# Mutations in a minibinder against a DUF411 protein

The starting design is a 71-residue minibinder that rests against a mostly loop-built surface of a DUF411 domain-containing protein from Sphingomonadales. All structures are computed, and every statement about binding comes from a prediction of the interface, not a measurement.

Target sequence: MKVEDGARRRWKLPASCALMSALLSSCGTSEPVNNKAATGEPAAPQVQAAAPTKAEVITVFRDPNCGCCSLWAERARQAGYDVRVTDRPDMASVKQRYGVPTDLASCHTSLVGGYVIEGHVPAEDVDRLLRERPKDIKGIAVAGMPSGSPGMESPDGAKEPFNVVAFGADGRTSLYRSVKG

Starting binder: QSDEEQLRYVEENRDDVVEFYKKFPQFMPGALEMSDEELFEAIRENPHSRMLIYDLHRPYKERQARRAAAQ

Here is the predicted structure of the unmutated complex.
Amino acid sequence: MKVEDGARRRWKLPASCALMSALLSSCGTSEPVNNKAATGEPAAPQVQAAAPTKAEVITVFRDPNCGCCSLWAERARQAGYDVRVTDRPDMASVKQRYGVPTDLASCHTSLVGGYVIEGHVPAEDVDRLLRERPKDIKGIAVAGMPSGSPGMESPDGAKEPFNVVAFGADGRTSLYRSVKG
Amino acid sequence: QSDEEQLRYVEENRDDVVEFYKKFPQFMPGALEMSDEELFEAIRENPHSRMLIYDLHRPYKERQARRAAAQ
């Protein structure tokens, strides 16, 4: 025993193997041939590789009562993304945490591939962002809820022009794409 | 358009905004199961619903009115 500090010693007993030996015990003679417990392996086959056509997962943060935010998630799924929606009661805190400029804020905030996607950004702009992976951009945004943007489709098909804007970690912004109506 | 302007628009257009969400319930799940009074209060108290009315319903209504006047 080391004599440095006898009051404190690490307890290392790994008694965990007792966890579950639920066995056994009869000295009966039924020979237990192959009781490979019901093979749970059939649950192993993966089908998820066939559902999304794109590798990246999009996480969407939204207010639970935002219907158009869910419609954007559906458009992103239709574009081939695996989309996971997380309801948050505190969207202002989410936007501040991820550095969304106030003048670019929208109803929901998404994360994909280390980038921030603010609002109703067209899937083609997300595709381009992930293909190019620019180092000076933290995210891209569509401010507000422009009519005709993904998830904001007007019932009469009308579309308003809007901008996709890139923003950096320092809050600097630049035009990413001008979308015509 | 400030939050105040959006709220005023919703309050001044009560029947129109309720009708819009009931006609297009994809924008507010559960709208068809609410009374008109319940739905109006849900719209009025939710900043996202007010913003959608101001940004989507208001221009839609103006286009429909122009289309009707041109017929």

The binder's helix 3 runs from H48, beside target D63 and C107, through M51, L52 and L56, which cover target M145, C68 and M152, to R63, which forms a salt bridge with target D156. Binder F20, F24 and Y60 gather around target P155, while binder loop residues Q26, F27 and P29 meet target L71 and G67. Each round mutates the incumbent, the best binder so far.

## 1. V17→T, H48→E, M51→F

This variant scores below the starting design. The binder docks differently: residue 48 leaves target D63 and C107 for N65, and residue 51 leaves target M145 for D63, N65 and C66. Losing the nonpolar methionine pairing may contribute. Binder position 17 has no steady contact in either form.

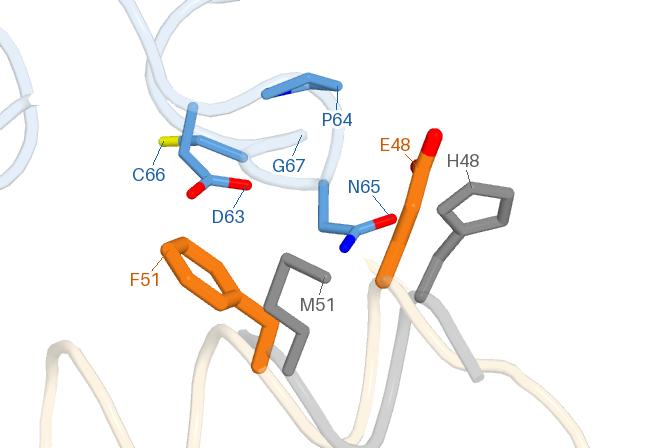
H48→E and M51→F near target D63, N65 and C66 (blue), with old side chains gray, new ones orange and the old binder overlaid on the new pose. Only one of the repeated predictions is pictured each time, with dashes for its possible hydrogen bonds; the text goes by what most predictions agree on, which may be fewer bonds.

## 2. G30→N, H48→Q

The modelled interaction gets stronger, and both mutations carry forward. Binder Q48 keeps target C107 but releases D63, while binder N30 makes no steady contact. Binder M51 gains target S106 and binder L52 gains target M145, suggesting that helix 3 seats more closely.

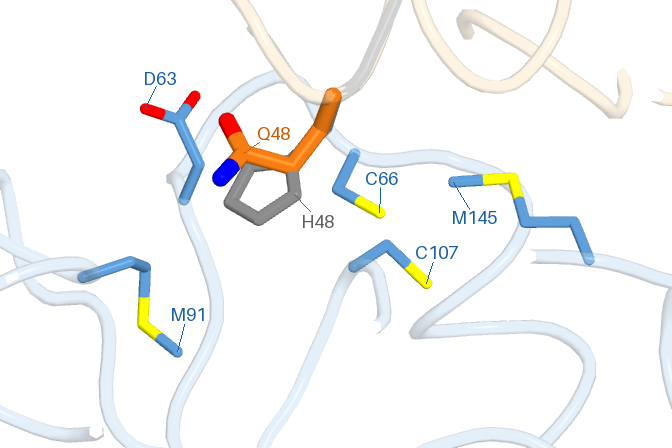
H48→Q near target D63, M91 and C107, with the old binder overlaid on the new pose.

## 3. L52→F, L56→E

The pair scores below the incumbent. Binder E56 hydrogen-bonds to target S147 and S154, but residue 52 loses target C68 and binder Y60 loses target P155. The new bonds may not repay the cost of placing a charge against nonpolar target M152.

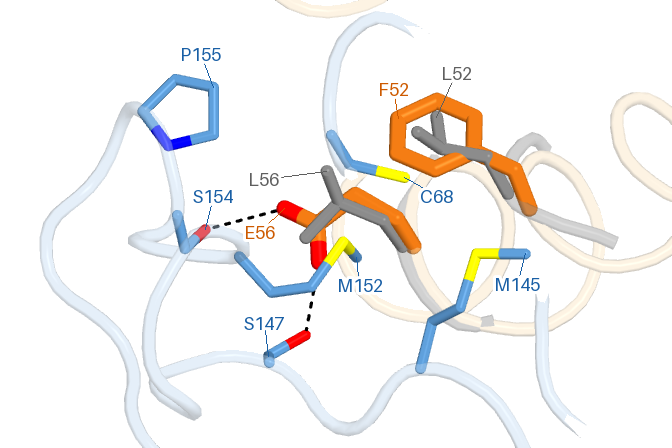
L52→F and L56→E among target C68, M145, S147, M152 and S154.

## 4. F27→Q, N46→H

Here the modelled interaction gets much weaker. In the incumbent, F27 lies against target L71 and shares a backbone hydrogen bond with target G67, while binder N46 hydrogen-bonds to target D63. The replacements instead touch target C68 and N65, respectively. Either lost anchor could account for the drop.

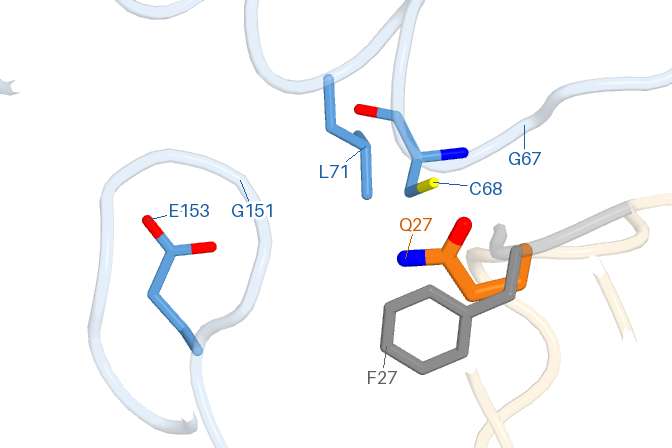
F27→Q beside target G67, C68 and L71.

## 5. F24→Y, Q26→W

These mutations score below the incumbent. Binder Y24 retains target P155, but W26 only grazes target L71, where glutamine rested. The binder loop gains contacts with target C68 and N65 as binder L52 loses C68, so the bulky indole may be disturbing its neighbours.

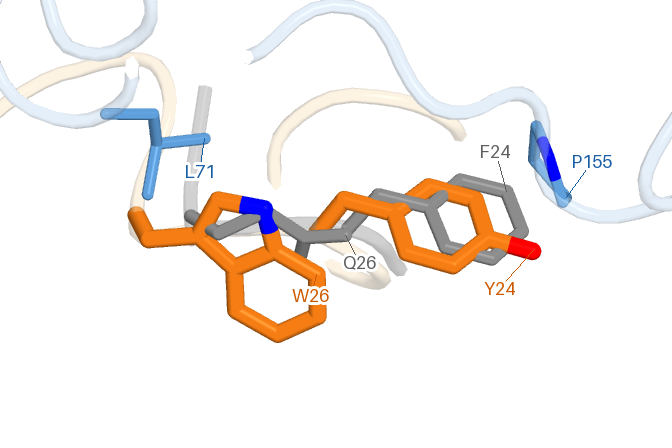
F24→Y and Q26→W with target P155 and L71.

## 6. Q26→W, F27→M, D55→K

The variant scores far below the incumbent, and no reliable placement emerges. It alters both binder residues lying on target L71 and reverses the charge of D55, which hydrogen-bonded to the backbone of target M145. These effects cannot be separated.

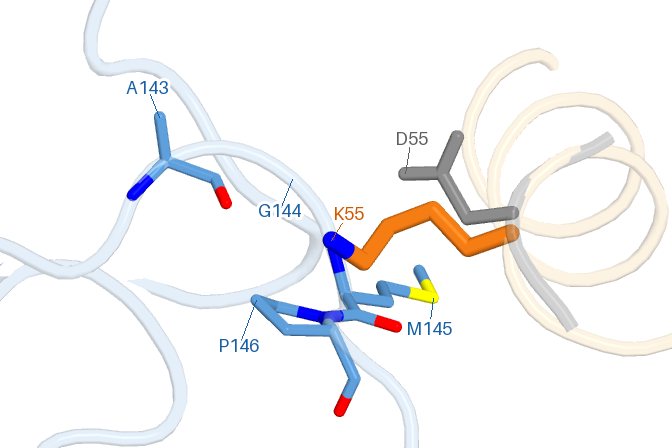
D55→K near target G144, M145 and P146, with the variant overlaid on the earlier pose.

## 7. F24→Y, L52→F, R66→A

This combination scores above the incumbent and replaces it. The contacts do not explain why: residue 24 still meets target P155, residue 52 still meets target C68, M145 and M152, and residue 66 has no steady partner. Phenylalanine may fill that sulfur-rich patch more fully. Both aromatic mutations appeared in losing variants, which casts suspicion on their earlier companions, L56→E and Q26→W.

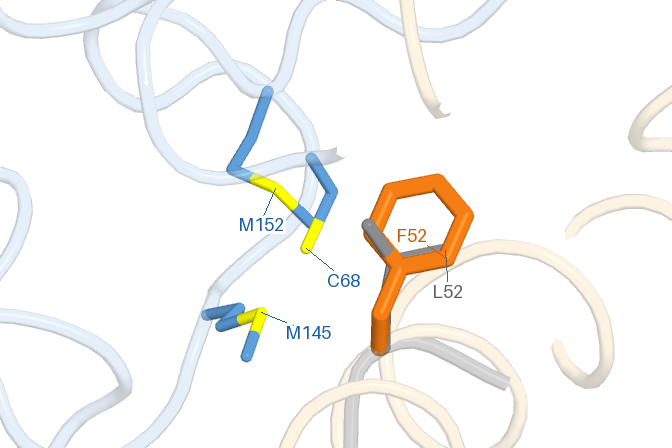
L52→F against target C68, M145 and M152.

## 8. M28→F, Q48→E, L56→M

The modelled interaction strengthens, and all three mutations are kept. Binder M28 only brushed target G67, whereas F28 and its neighbour P29 rest on target N65. Flexible M56 trades target S147 for the less polar P155. Binder E48 adds target M91, although it lies near the like-charged target D63. Added packing plausibly outweighs that repulsion, but no single mutation can take the credit.

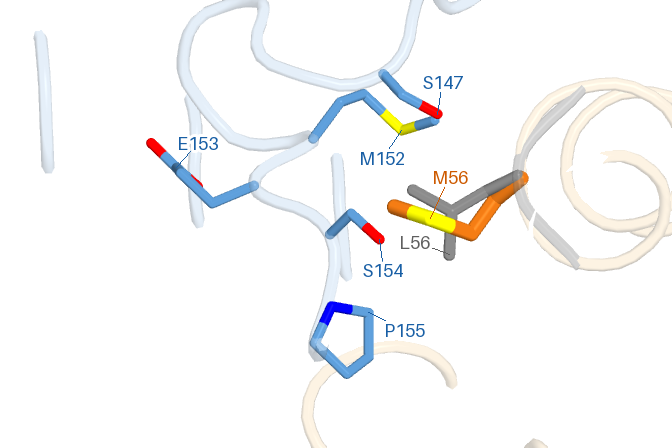
L56→M near target M152, S154 and P155, with the old binder overlaid on the new pose.

## 9. F28→L, L32→A, D55→Q

The result scores far below the incumbent. Binder Q55 preserves the bond to the backbone of target M145, and position 32 has no steady contact. However, binder residues 28 and 29 leave target N65, and the hydrogen bonds to target G67 and D63 disappear. The ring of F28 may help hold the loop in place.

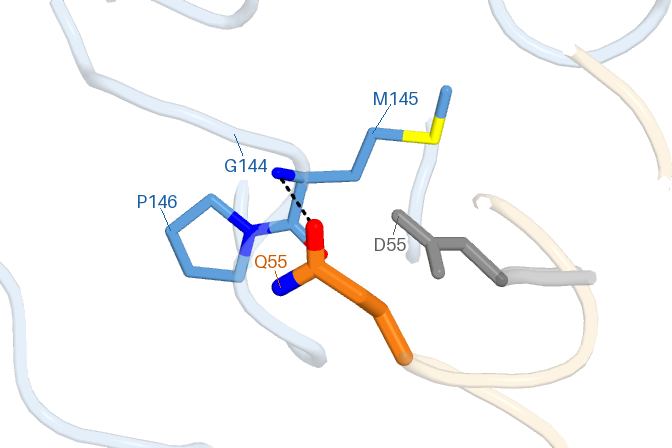
D55→Q beside target G144, M145 and P146.

## 10. K22→L, Y24→R, F28→I

The modelled interaction weakens sharply, leaving the binder's position uncertain. Binder K22 had no steady partner, so the likelier cause is removal of the rings that met target P155 and N65. Arginine also brings a charge to a largely nonpolar cluster.

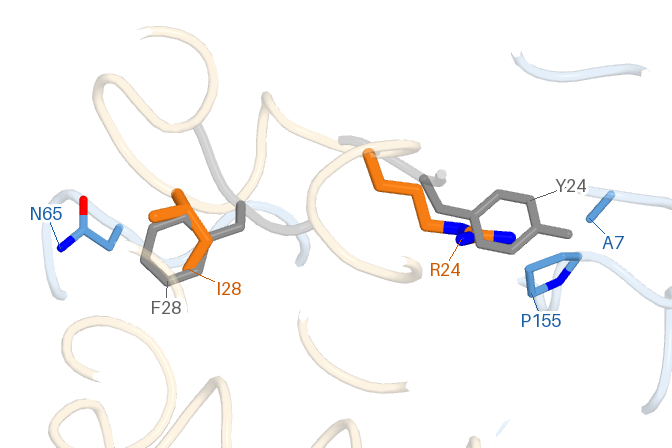
Y24→R and F28→I with target P155 and N65, the variant overlaid on the earlier pose.

## 11. F52→E, K61→D

This pair scores far below the incumbent and cannot be docked with confidence. A carboxylate probably suits target C68, M145 and M152 poorly, since burying it there would strip away water without supplying a countercharge. Binder K61 had no steady contact, though its charge reversal could also matter.

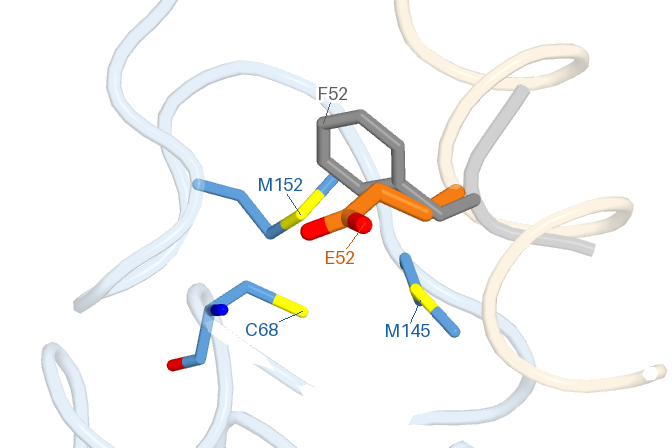
F52→E among target C68, M145 and M152, with the variant overlaid on the earlier pose.

## 12. K22→R, F28→M, M56→L

With these mutations the modelled interaction gets weaker. Binder L56 keeps only target M152, the loop loses target N65 and its bond to target G67, and binder E48 loses target M91. Position 22 remains without a steady partner. The two reversions undo much of the packing gained in round 8, a plausible cause.

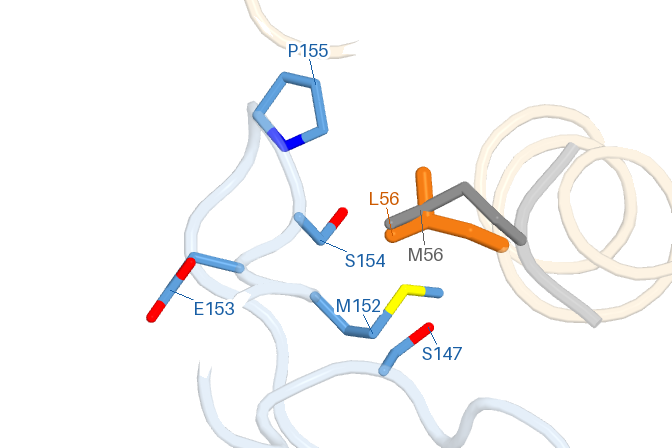
M56→L near target M152, S154 and P155.

## 13. D16→E, F52→L, M56→L

The variant scores far below the incumbent. Binder L52 keeps the same partners, L56 exchanges target P155 for S147, and position 16 makes no steady contact. Such modest changes do not explain the size of the loss, although two leucines may fill the surface around target M152 less well.

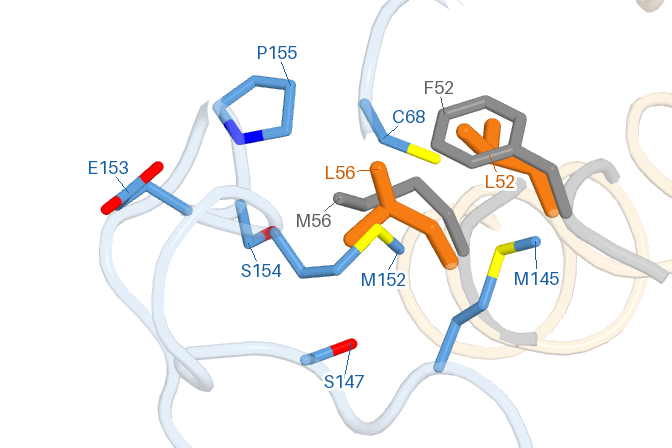
F52→L and M56→L among target C68, M145, M152 and P155.

## 14. K23→Q, F27→V, R63→H

The modelled interaction becomes far weaker, with no dependable pose. Valine has less reach toward target L71 than phenylalanine. Histidine, short and mostly neutral, is unlikely to reproduce arginine's salt bridge to target D156 and hydrogen bond to target S154. Binder K23 had no steady contact.

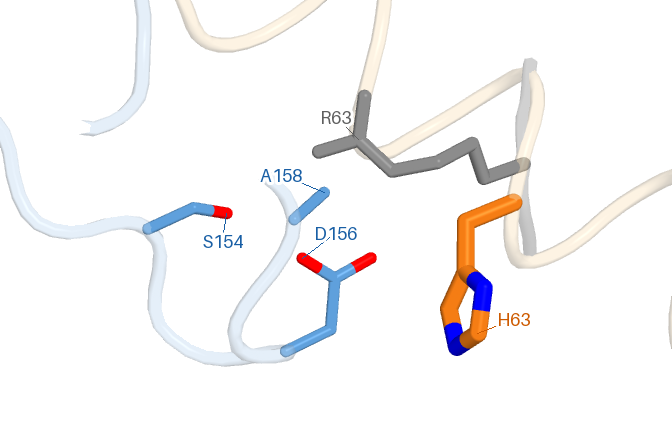
R63→H near target S154, D156 and A158, with the variant overlaid on the earlier pose.

## 15. E19→R, M51→F, M56→Y

These mutations score far below the incumbent. Binder F51 adds target A105, Y56 hydrogen-bonds to the backbone of target M152 and E153, and R19 finds no steady partner. Yet the binder shifts, pulling its residues 20 and 56 off target P155 and its E48 off target C107. The two rings may be too bulky for the earlier seating.

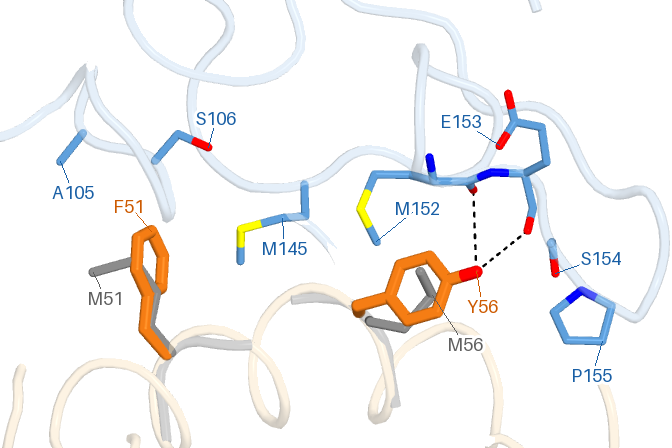
M51→F and M56→Y near target A105, M145, M152 and E153, with the old binder overlaid on the new pose.

## The best design and what the target favors

The round 8 design is the best overall and scores far above the start, with a confidently predicted interface. It carries F24→Y, M28→F, G30→N, H48→E, L52→F, L56→M and R66→A.

Final binder: QSDEEQLRYVEENRDDVVEFYKKYPQFFPNALEMSDEELFEAIRENPESRMFIYDMHRPYKERQAARAAAQ

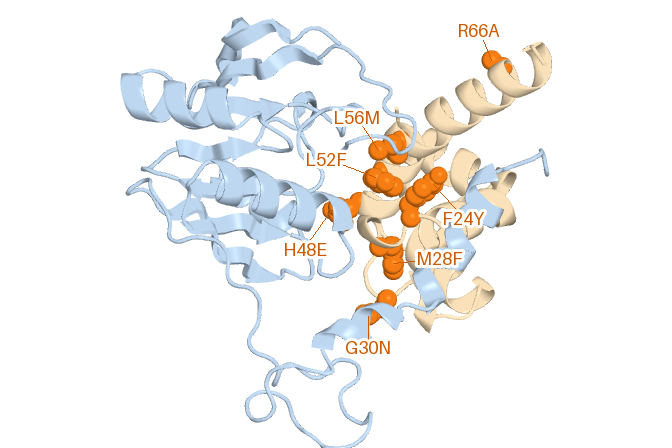
The final complex, with the target pale blue, the binder pale orange and side chains that differ from the start as orange spheres.

The predictions favor a nonpolar centre on binder helix 3: M51 on target M145, aromatic F52 among target C68, M145 and M152, and flexible M56 reaching target P155. They also favor binder rings at 20, 24 and 60 around that proline, and at 27 and 28 against target L71 and N65. Polar anchors complete the interface, with binder N46 bonding to target D63, binder D55 to the target M145 backbone, and binder R63 and Q64 to target D156.

The predictions disfavor binders with acids at 52 or 56, rings at both 51 and 56, tryptophan at 26, or no ring at 24, 27 or 28. Because mutations always came in groups, each preference is an inference. In these models, new hydrogen bonds do not rescue a variant that gives up packing around target P155.